Substitutions in a nanobody against a Halomonas helix-turn-helix regulator

The target was a helix-turn-helix transcriptional regulator from Halomonas.

Target sequence: MSPRLLTEKQAAEYTGYRPTTFRQSRWTGQLGGHPAPKSIKIGRAVRYDRAELDAWIERITKLGASK

Starting nanobody, numbered sequentially along the chain: EVQLQASGGGLVQAGGSLRLSCAASGRTDSIRFMAWFRQAPGKEREFVTAIILTYGRTSYTDSVKGRFTISRDNAKNTVYLEMNSLKPEDTAVYYCATADPGGSPYDFSDSAYKYWGQGTQVTVSS

Predicted structure:
């Protein structure tokens, strides 16, 4: 299974987005038409908490379903 | 280009089970997720379920949760839809689909998907 803190590439693979799309979300603040999941900086490294990615997915799928 | 082939449909009595398959060919290394949609007569095509091929994370529409299971066999470039406890309301043509590599796996509209298999008919009789 995935580690708890994911690299940007791992986060993209985990969520199903292309790595370049996921990286761009840090600049635009948007991913998939929604506010991007929060990233964590550890020194120069960017990481994503797996739990935050899961919560983000639940939020955006609930918004899509509530139409 | 990506080609998808859905199969496994049929006629089954209510309460029964079916297993659908969707085989991918072509540029399969660019596929990040695959989804099933269905279209009942006179209705719009609707999202059913999707799976992220790398980590196996799944999404389901509420009406099929607990009854349908999506899975993948990455070695065969194939996803499966196990449909259990089938109801007459599940009667539809079932399509498998995927998006461009930059597409969102959480946009469940059919317009977000580019590559579509031919449909396979599922008919559930009472």
């Amino acid at each position: 299974m995935s580690p708890r803190l994911l690299t940007e590439k791992q986060a993209a693979e985990y969520t199903g987005y292309r790595p370049t799309t996921f990286r761009q979300s840090r600049w635009t603040g948007q991913l998939g038409g929604h506010p991007a999941p929060k990233s964590i900086k550890i020194g120069r490294a960017v990481r994503y908490d797996r739990a935050e990615l899961d919560a983000w997915i639940e939020r955006i799928t609930k918004l899509g379903a509530s139409k | 280009e990506v080609q998808l082939q859905a199969s496994g449909g049929g006629l089954v009595q209510a309460g029964g089970s079916l297993r659908l398959s969707c085989a991918a060919s072509g540029r399969t290394d660019s596929i990040r997720f695959m989804a099933w949609f269905r279209q009942a007569p006179g209705k719009e095509r609707e999202f059913v379920t999707a799976i992220i091929l790398t980590y196996g994370r799944t999404s389901y529409t509420d009406s099929v949760k607990g009854r349908f299971t999506i899975s993948r066999d990455n070695a065969k470039n194939t996803v499966y839809l196990e449909m259990n406890s089938l109801k007459p309301e599940d009667t539809a043509v079932y399509y498998c689909a995927t998006a461009d590599p930059g597409g969102s796996p959480y946009d469940f509209s059919d317009s977000a998907y580019k590559y579509w298999g031919q449909g396979t008919q599922v008919t559930v009789s009472s």

All structures and changes in binding were computational predictions, and none was checked by measurement.

The first step combined Y55→F and R57→K in CDR2 with S104→D in CDR3. Y55 lay against the target's S2, E13 and Y14, R57 made a salt bridge to its D54, and S104 hydrogen-bonded to its Y17. For this variant, the predicted strength of binding shrank sharply. No reliable complex emerged, and the effects of the substitutions could not be separated.

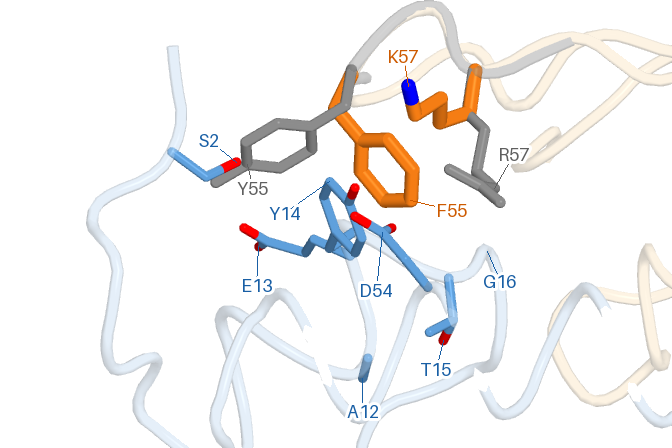
Y55→F and R57→K near target E13, Y14 and D54, with old side chains gray, new ones orange and target residues blue. Dashes in these pictures mark polar contacts in a single prediction; the description keeps to bonds found in a majority of the models.

Y106→G removed a CDR3 ring that touched target T15, Y17, W56, I57, I60 and T61, from a residue that also hydrogen-bonded to the T15 backbone. Set against the parent, still the starting design, the variant was a much weaker binder in the model. It could not be placed with confidence, probably because glycine left nothing to cover this largely hydrophobic patch.

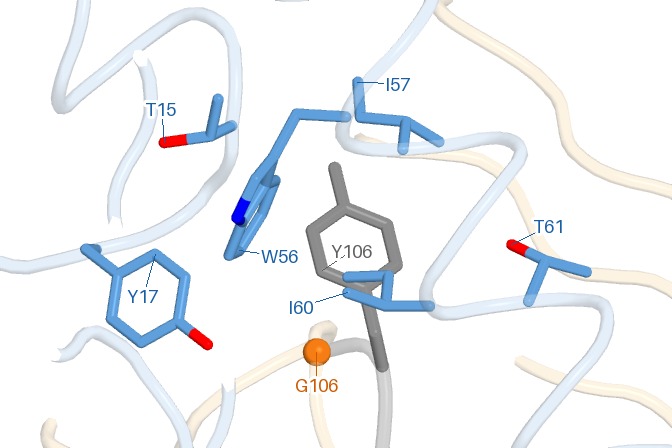
Y106→G among target T15, Y17, W56, I57, I60 and T61.

F108→S replaced another CDR3 ring, which rested on T61 in a target helix. The substitution reduced predicted affinity. The binding geometry became uncertain, but a small polar serine presumably covered that helix less well than phenylalanine.

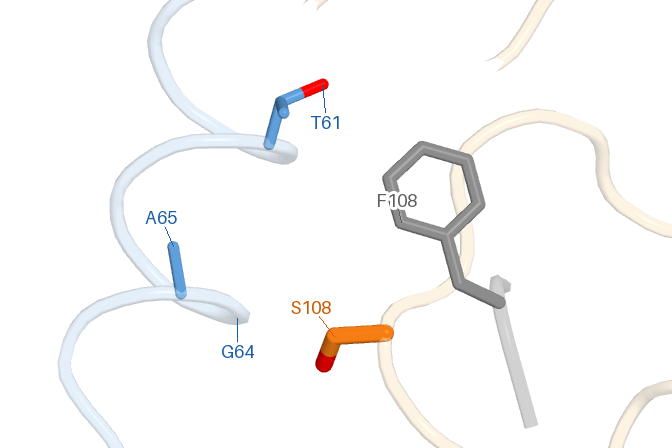
F108→S beside target T61, G64 and A65.

P101→R changed a CDR3 proline that only grazed R18 in a target loop. With it, the nanobody was expected to bind about as before, and the parent was kept. The new arginine lay against target R18, so added contact may have offset repulsion between the positive charges.

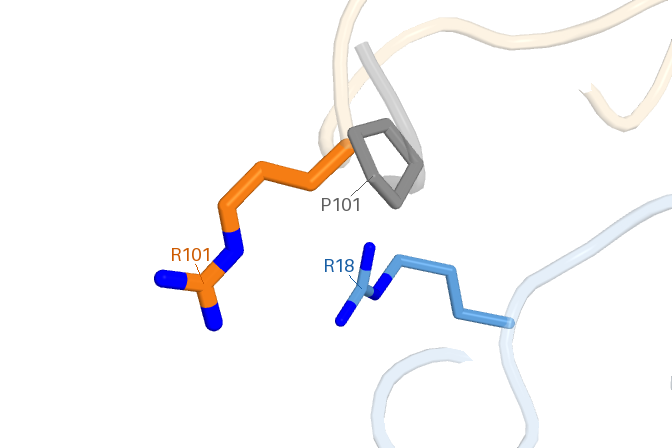
P101→R beside target R18.

Y55→R and Y106→V together replaced the tyrosine over target E13 and Y14 and the one reaching from target T15 to I60. In this binder, the pair greatly reduced computed binding. The model found no dependable arrangement. Losing the ring at 106 was a plausible cause, given the glycine result, though Y55→R could also have contributed.

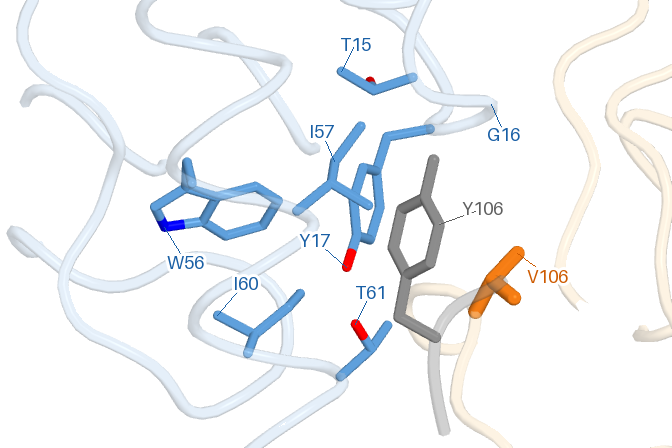
Y106→V among target T15, Y17, I57 and I60.

S104→N lengthened the CDR3 residue that touched and hydrogen-bonded to target Y17. From what the model said, it enhanced binding, and the variant became the parent. Asparagine kept both interactions and added a hydrogen bond to the backbone of target G32. Its amide, both donor and acceptor, apparently suited the gap between these loop residues.

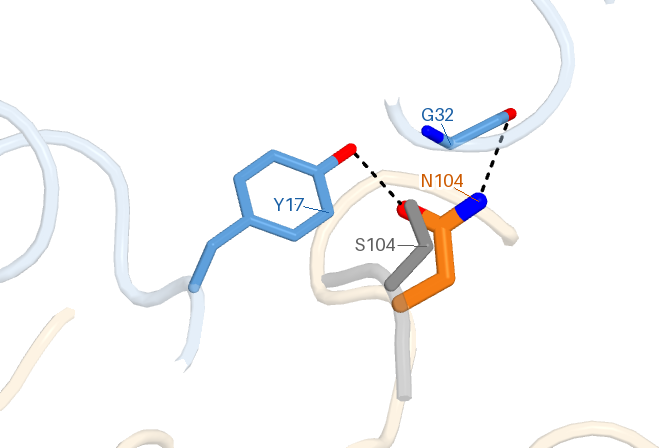
S104→N with target Y17 and G32.

The next step made I52→T, T54→K and R57→K in CDR2. I52 sat on target T15 and G16, T54 hydrogen-bonded to the target's E13 backbone, and R57 paired with its D54 while touching its Y14 and I57. The predicted strength of binding grew, and all three were carried forward. T52 gained a hydrogen bond to the target's Y14 backbone, K54 touched E13 without the old bond, and K57 preserved the arginine's contacts. Offering a hydroxyl to exposed backbone may have helped, but it was not tested alone.

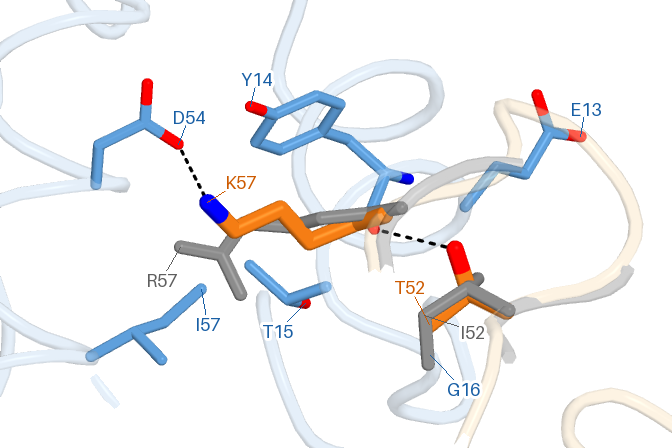
I52→T and R57→K near target Y14, T15, D54 and I57.

R32→N in CDR1 came with K54→R and Y55→S in CDR2. R32 had leaned on target R18, K54 on target E13, and Y55 on target Q10, E13 and Y14. Compared with the parent, the variant was predicted to be a far weaker binder. It had no well-defined placement. Stripping the tyrosine from the target helix was one possible cause among the three.

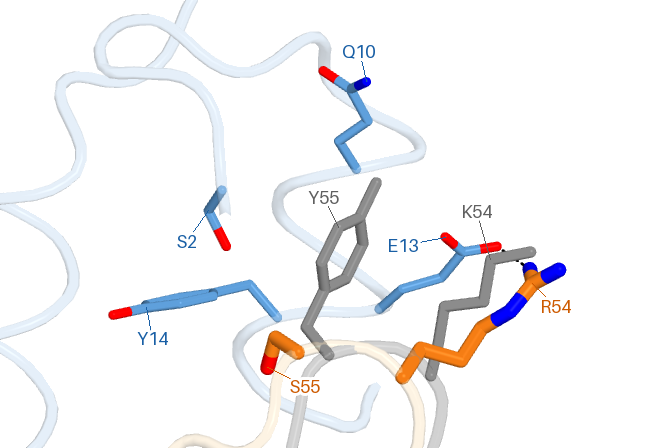
Y55→S and K54→R near target Q10, E13 and Y14.

F33→L in CDR1 and G103→L in CDR3 altered residues that just brushed target G16 and Y17, respectively. The substitutions enhanced modelled affinity and both entered the parent. Neither leucine made much contact, but the surroundings shifted. Binder R32, F47 and K57 gained packing on target G16, T61 and D54, respectively, while binder T52, N104 and P105 lost some around target G16 and Y17. The benefit may therefore have been indirect, through the seating of the loops.

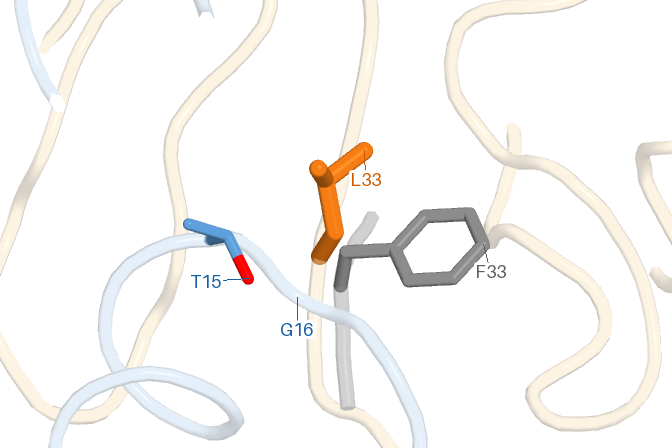
F33→L near target T15 and G16.

K57→R, P101→K and Y106→D changed the partner of target D54, the proline near target R18, and the tyrosine on target I57 and I60. With these, the nanobody was expected to bind far less tightly. No convincing complex formed in the model. A carboxylate on the hydrophobic patch seemed the likeliest problem, since earlier designs had accommodated arginine at 57 and at 101.

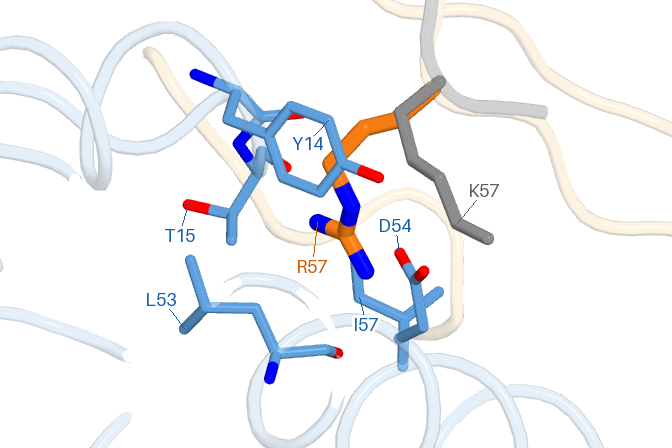
K57→R near target Y14, D54 and I57.

D107→G and F108→Y altered neighbours in CDR3, where D107 skimmed target G64 and K67 and F108 covered target T61, G64 and A65. In this binder, they sharply reduced predicted binding. G107 made a main-chain hydrogen bond with target A65, while Y108 lay on G64 and K67, away from T61. Binder Y106 also lost its packing on target Y17. The new interactions, including a salt bridge from binder K54 to target E13, apparently did not repay this rearrangement.

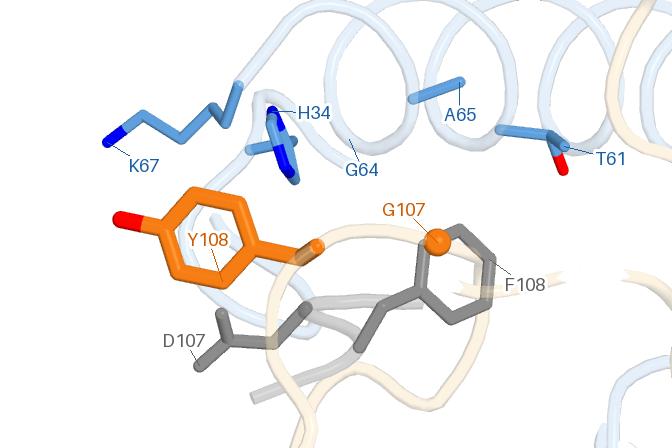
F108→Y and D107→G near target T61, G64, A65 and K67.

L33→F restored the original CDR1 residue in place of a leucine that scarcely reached target T15. By the model's account, it greatly diminished binding. The phenylalanine only grazed target G16, and binder N104 regained packing on target Y17, so the contacts did not explain the loss. The reversal did show that leucine at 33 mattered, at least with L103 present.

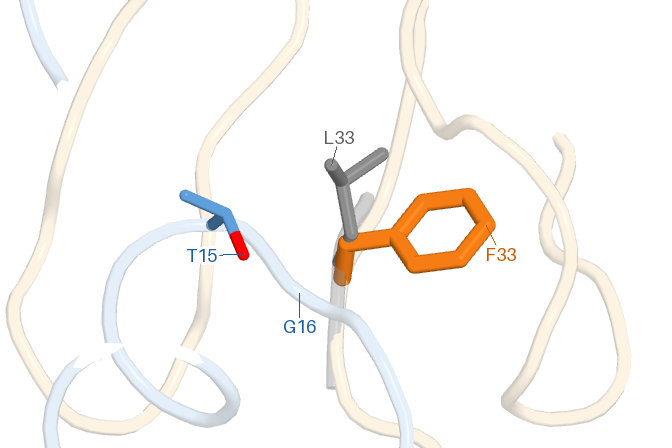
L33→F near target T15 and G16.

K57→Y and Y106→R replaced the lysine paired with target D54 and the tyrosine on target T15, Y17, I57 and I60. For this variant, computed binding strength fell steeply. Its position on the target was unresolved. Giving up a salt bridge and bringing charge to a nonpolar surface could each have been costly.

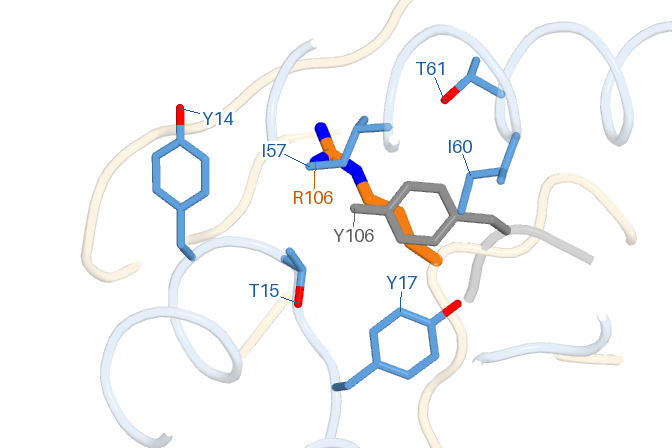
Y106→R among target T15, Y17, I57 and I60.

P105→N replaced the CDR3 proline lying against target Y17. Set against the parent, the variant was a much weaker binder in the prediction. N105 barely reached target G32, and its neighbour N104 lost its hydrogen bonds to target Y17 and G32, although contacts appeared elsewhere. Proline probably both supplied a surface for the aromatic ring and held the loop in shape.

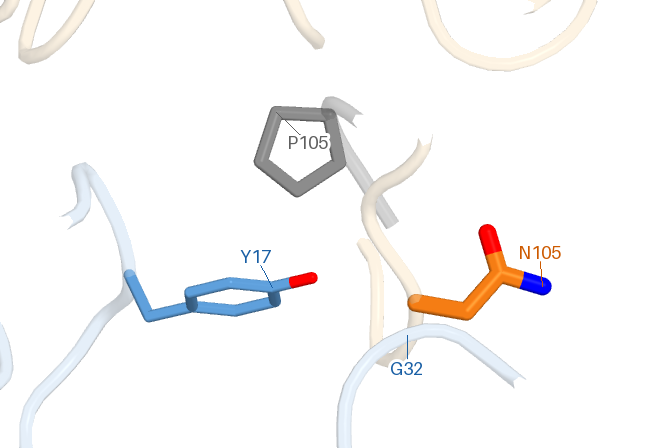
P105→N with target Y17 and G32.

R32→I, Y55→R and P101→A involved all three CDRs. R32 had contacted target G16 and R18, Y55 the target helix at Q10, E13 and Y14, and P101, lightly, target R18. The substitutions greatly reduced predicted affinity and left no trustworthy geometry. Replacing Y55 had again accompanied a large loss, though again alongside other changes.

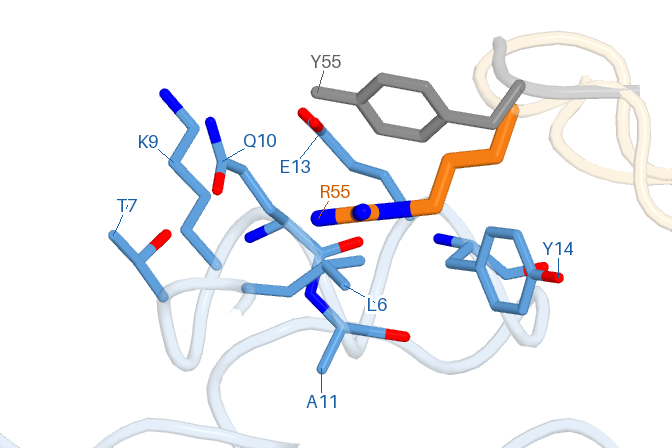
Y55→R beside target Q10, E13 and Y14.

P105→T and D107→G changed the proline on target Y17 and the aspartate at the fringe of target G64 and K67. With both, the nanobody was expected to bind much less tightly. T105 made only glancing contacts, G107 formed a main-chain hydrogen bond with target G32, and binder N104 lost its bond to target Y17. Removing a proline while adding a glycine may have let CDR3 settle differently.

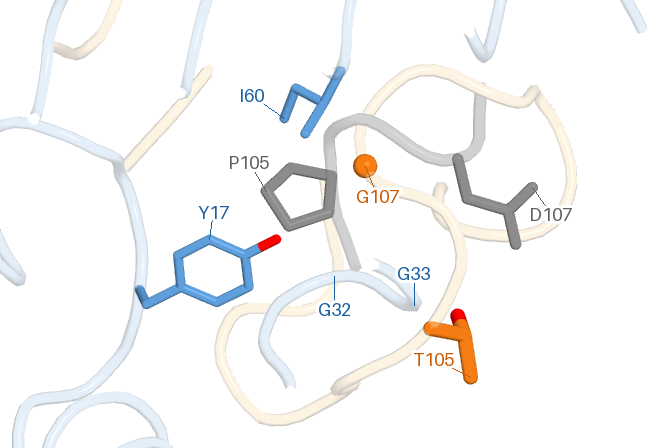
P105→T and D107→G near target Y17, G32 and G33.

P101→Q returned to the proline at the edge of target R18. In this binder, it markedly reduced modelled binding. Glutamine likewise hardly touched R18, and binder R32 lost its contact with target G16. So small a change did not explain so large a loss, particularly as arginine had been tolerated here in the starting design.

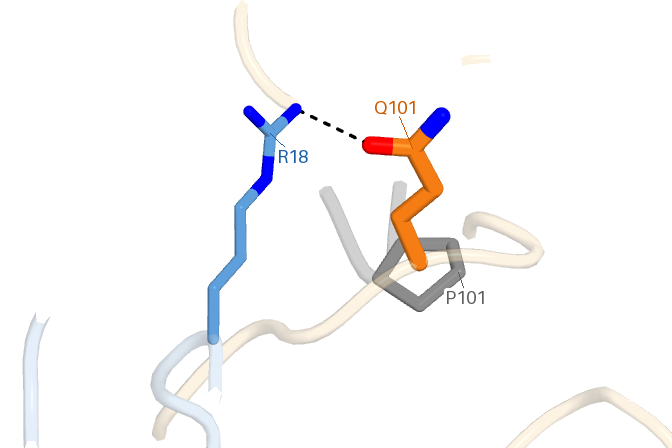
P101→Q beside target R18.

G102→D gave a side chain to a CDR3 glycine that lay just within reach of target R18. According to the model, it enhanced binding, and the variant became the parent. The aspartate formed a salt bridge with R18. Binder R32 now also sat close to that arginine, so the negative charge may have been especially welcome in a positive neighbourhood.

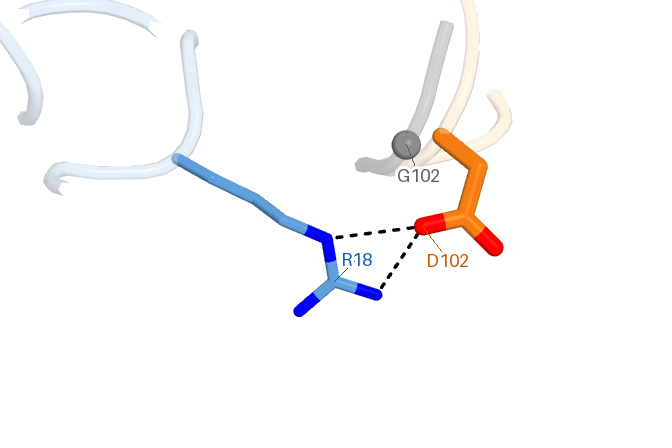
G102→D beside target R18.

R32→Y and N104→G replaced the arginine against target G16 and R18 and the asparagine bonded to target Y17 and G32. For this variant, the predicted strength of binding shrank. Y32 spread over target G16 to P19 and removed the like-charge pairing, but G104 lost the asparagine's hydrogen bonds, and binder D107 lost a salt bridge to target K67. These losses may have outweighed any benefit from the tyrosine.

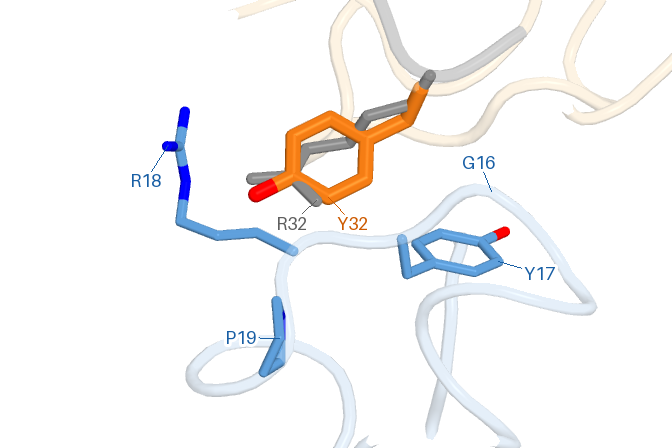
R32→Y along target G16, Y17, R18 and P19.

The best design was the one produced by G102→D, which also carried F33→L, I52→T, T54→K, R57→K, G103→L and S104→N. It was predicted to bind far better than the starting nanobody, with a confidently modelled interface.

Final sequence: EVQLQASGGGLVQAGGSLRLSCAASGRTDSIRLMAWFRQAPGKEREFVTAITLKYGKTSYTDSVKGRFTISRDNAKNTVYLEMNSLKPEDTAVYYCATADPDLNPYDFSDSAYKYWGQGTQVTVSS

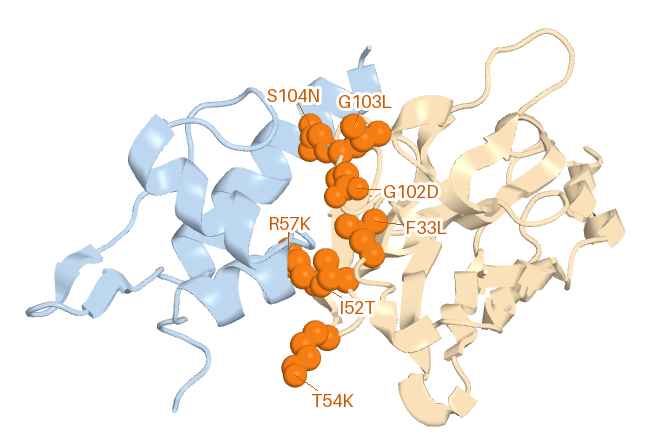
The final complex, with the target pale blue, the nanobody pale orange and side chains that differ from the start as orange spheres.

For this target, the predictions favored an aromatic core in CDR3, with Y106 on the patch formed by target T15, Y17, I57 and I60, and F108 on target T61, G64 and A65. Beside these they favored proline at 105 against target Y17, asparagine at 104 linking target Y17 and G32, and aspartate at 102 facing target R18. In CDR2, the preferred combination had threonine at 52 on the target's Y14 backbone, lysine at 54 and tyrosine at 55 around its E13, and a positive residue at 57 for its D54, although none was tested singly. Leucine was preferred to phenylalanine at binder position 33, alongside L103, despite making little contact.

The predictions argued against small or charged residues at binder position 106, serine at 108, glutamine at 101 and the loss of proline at 105. Every combination that replaced the binder's Y55 or put glycine at 107 also fared badly. New polar contacts tended to be favored when the existing CDR3 interactions survived, and did not compensate when those were disturbed.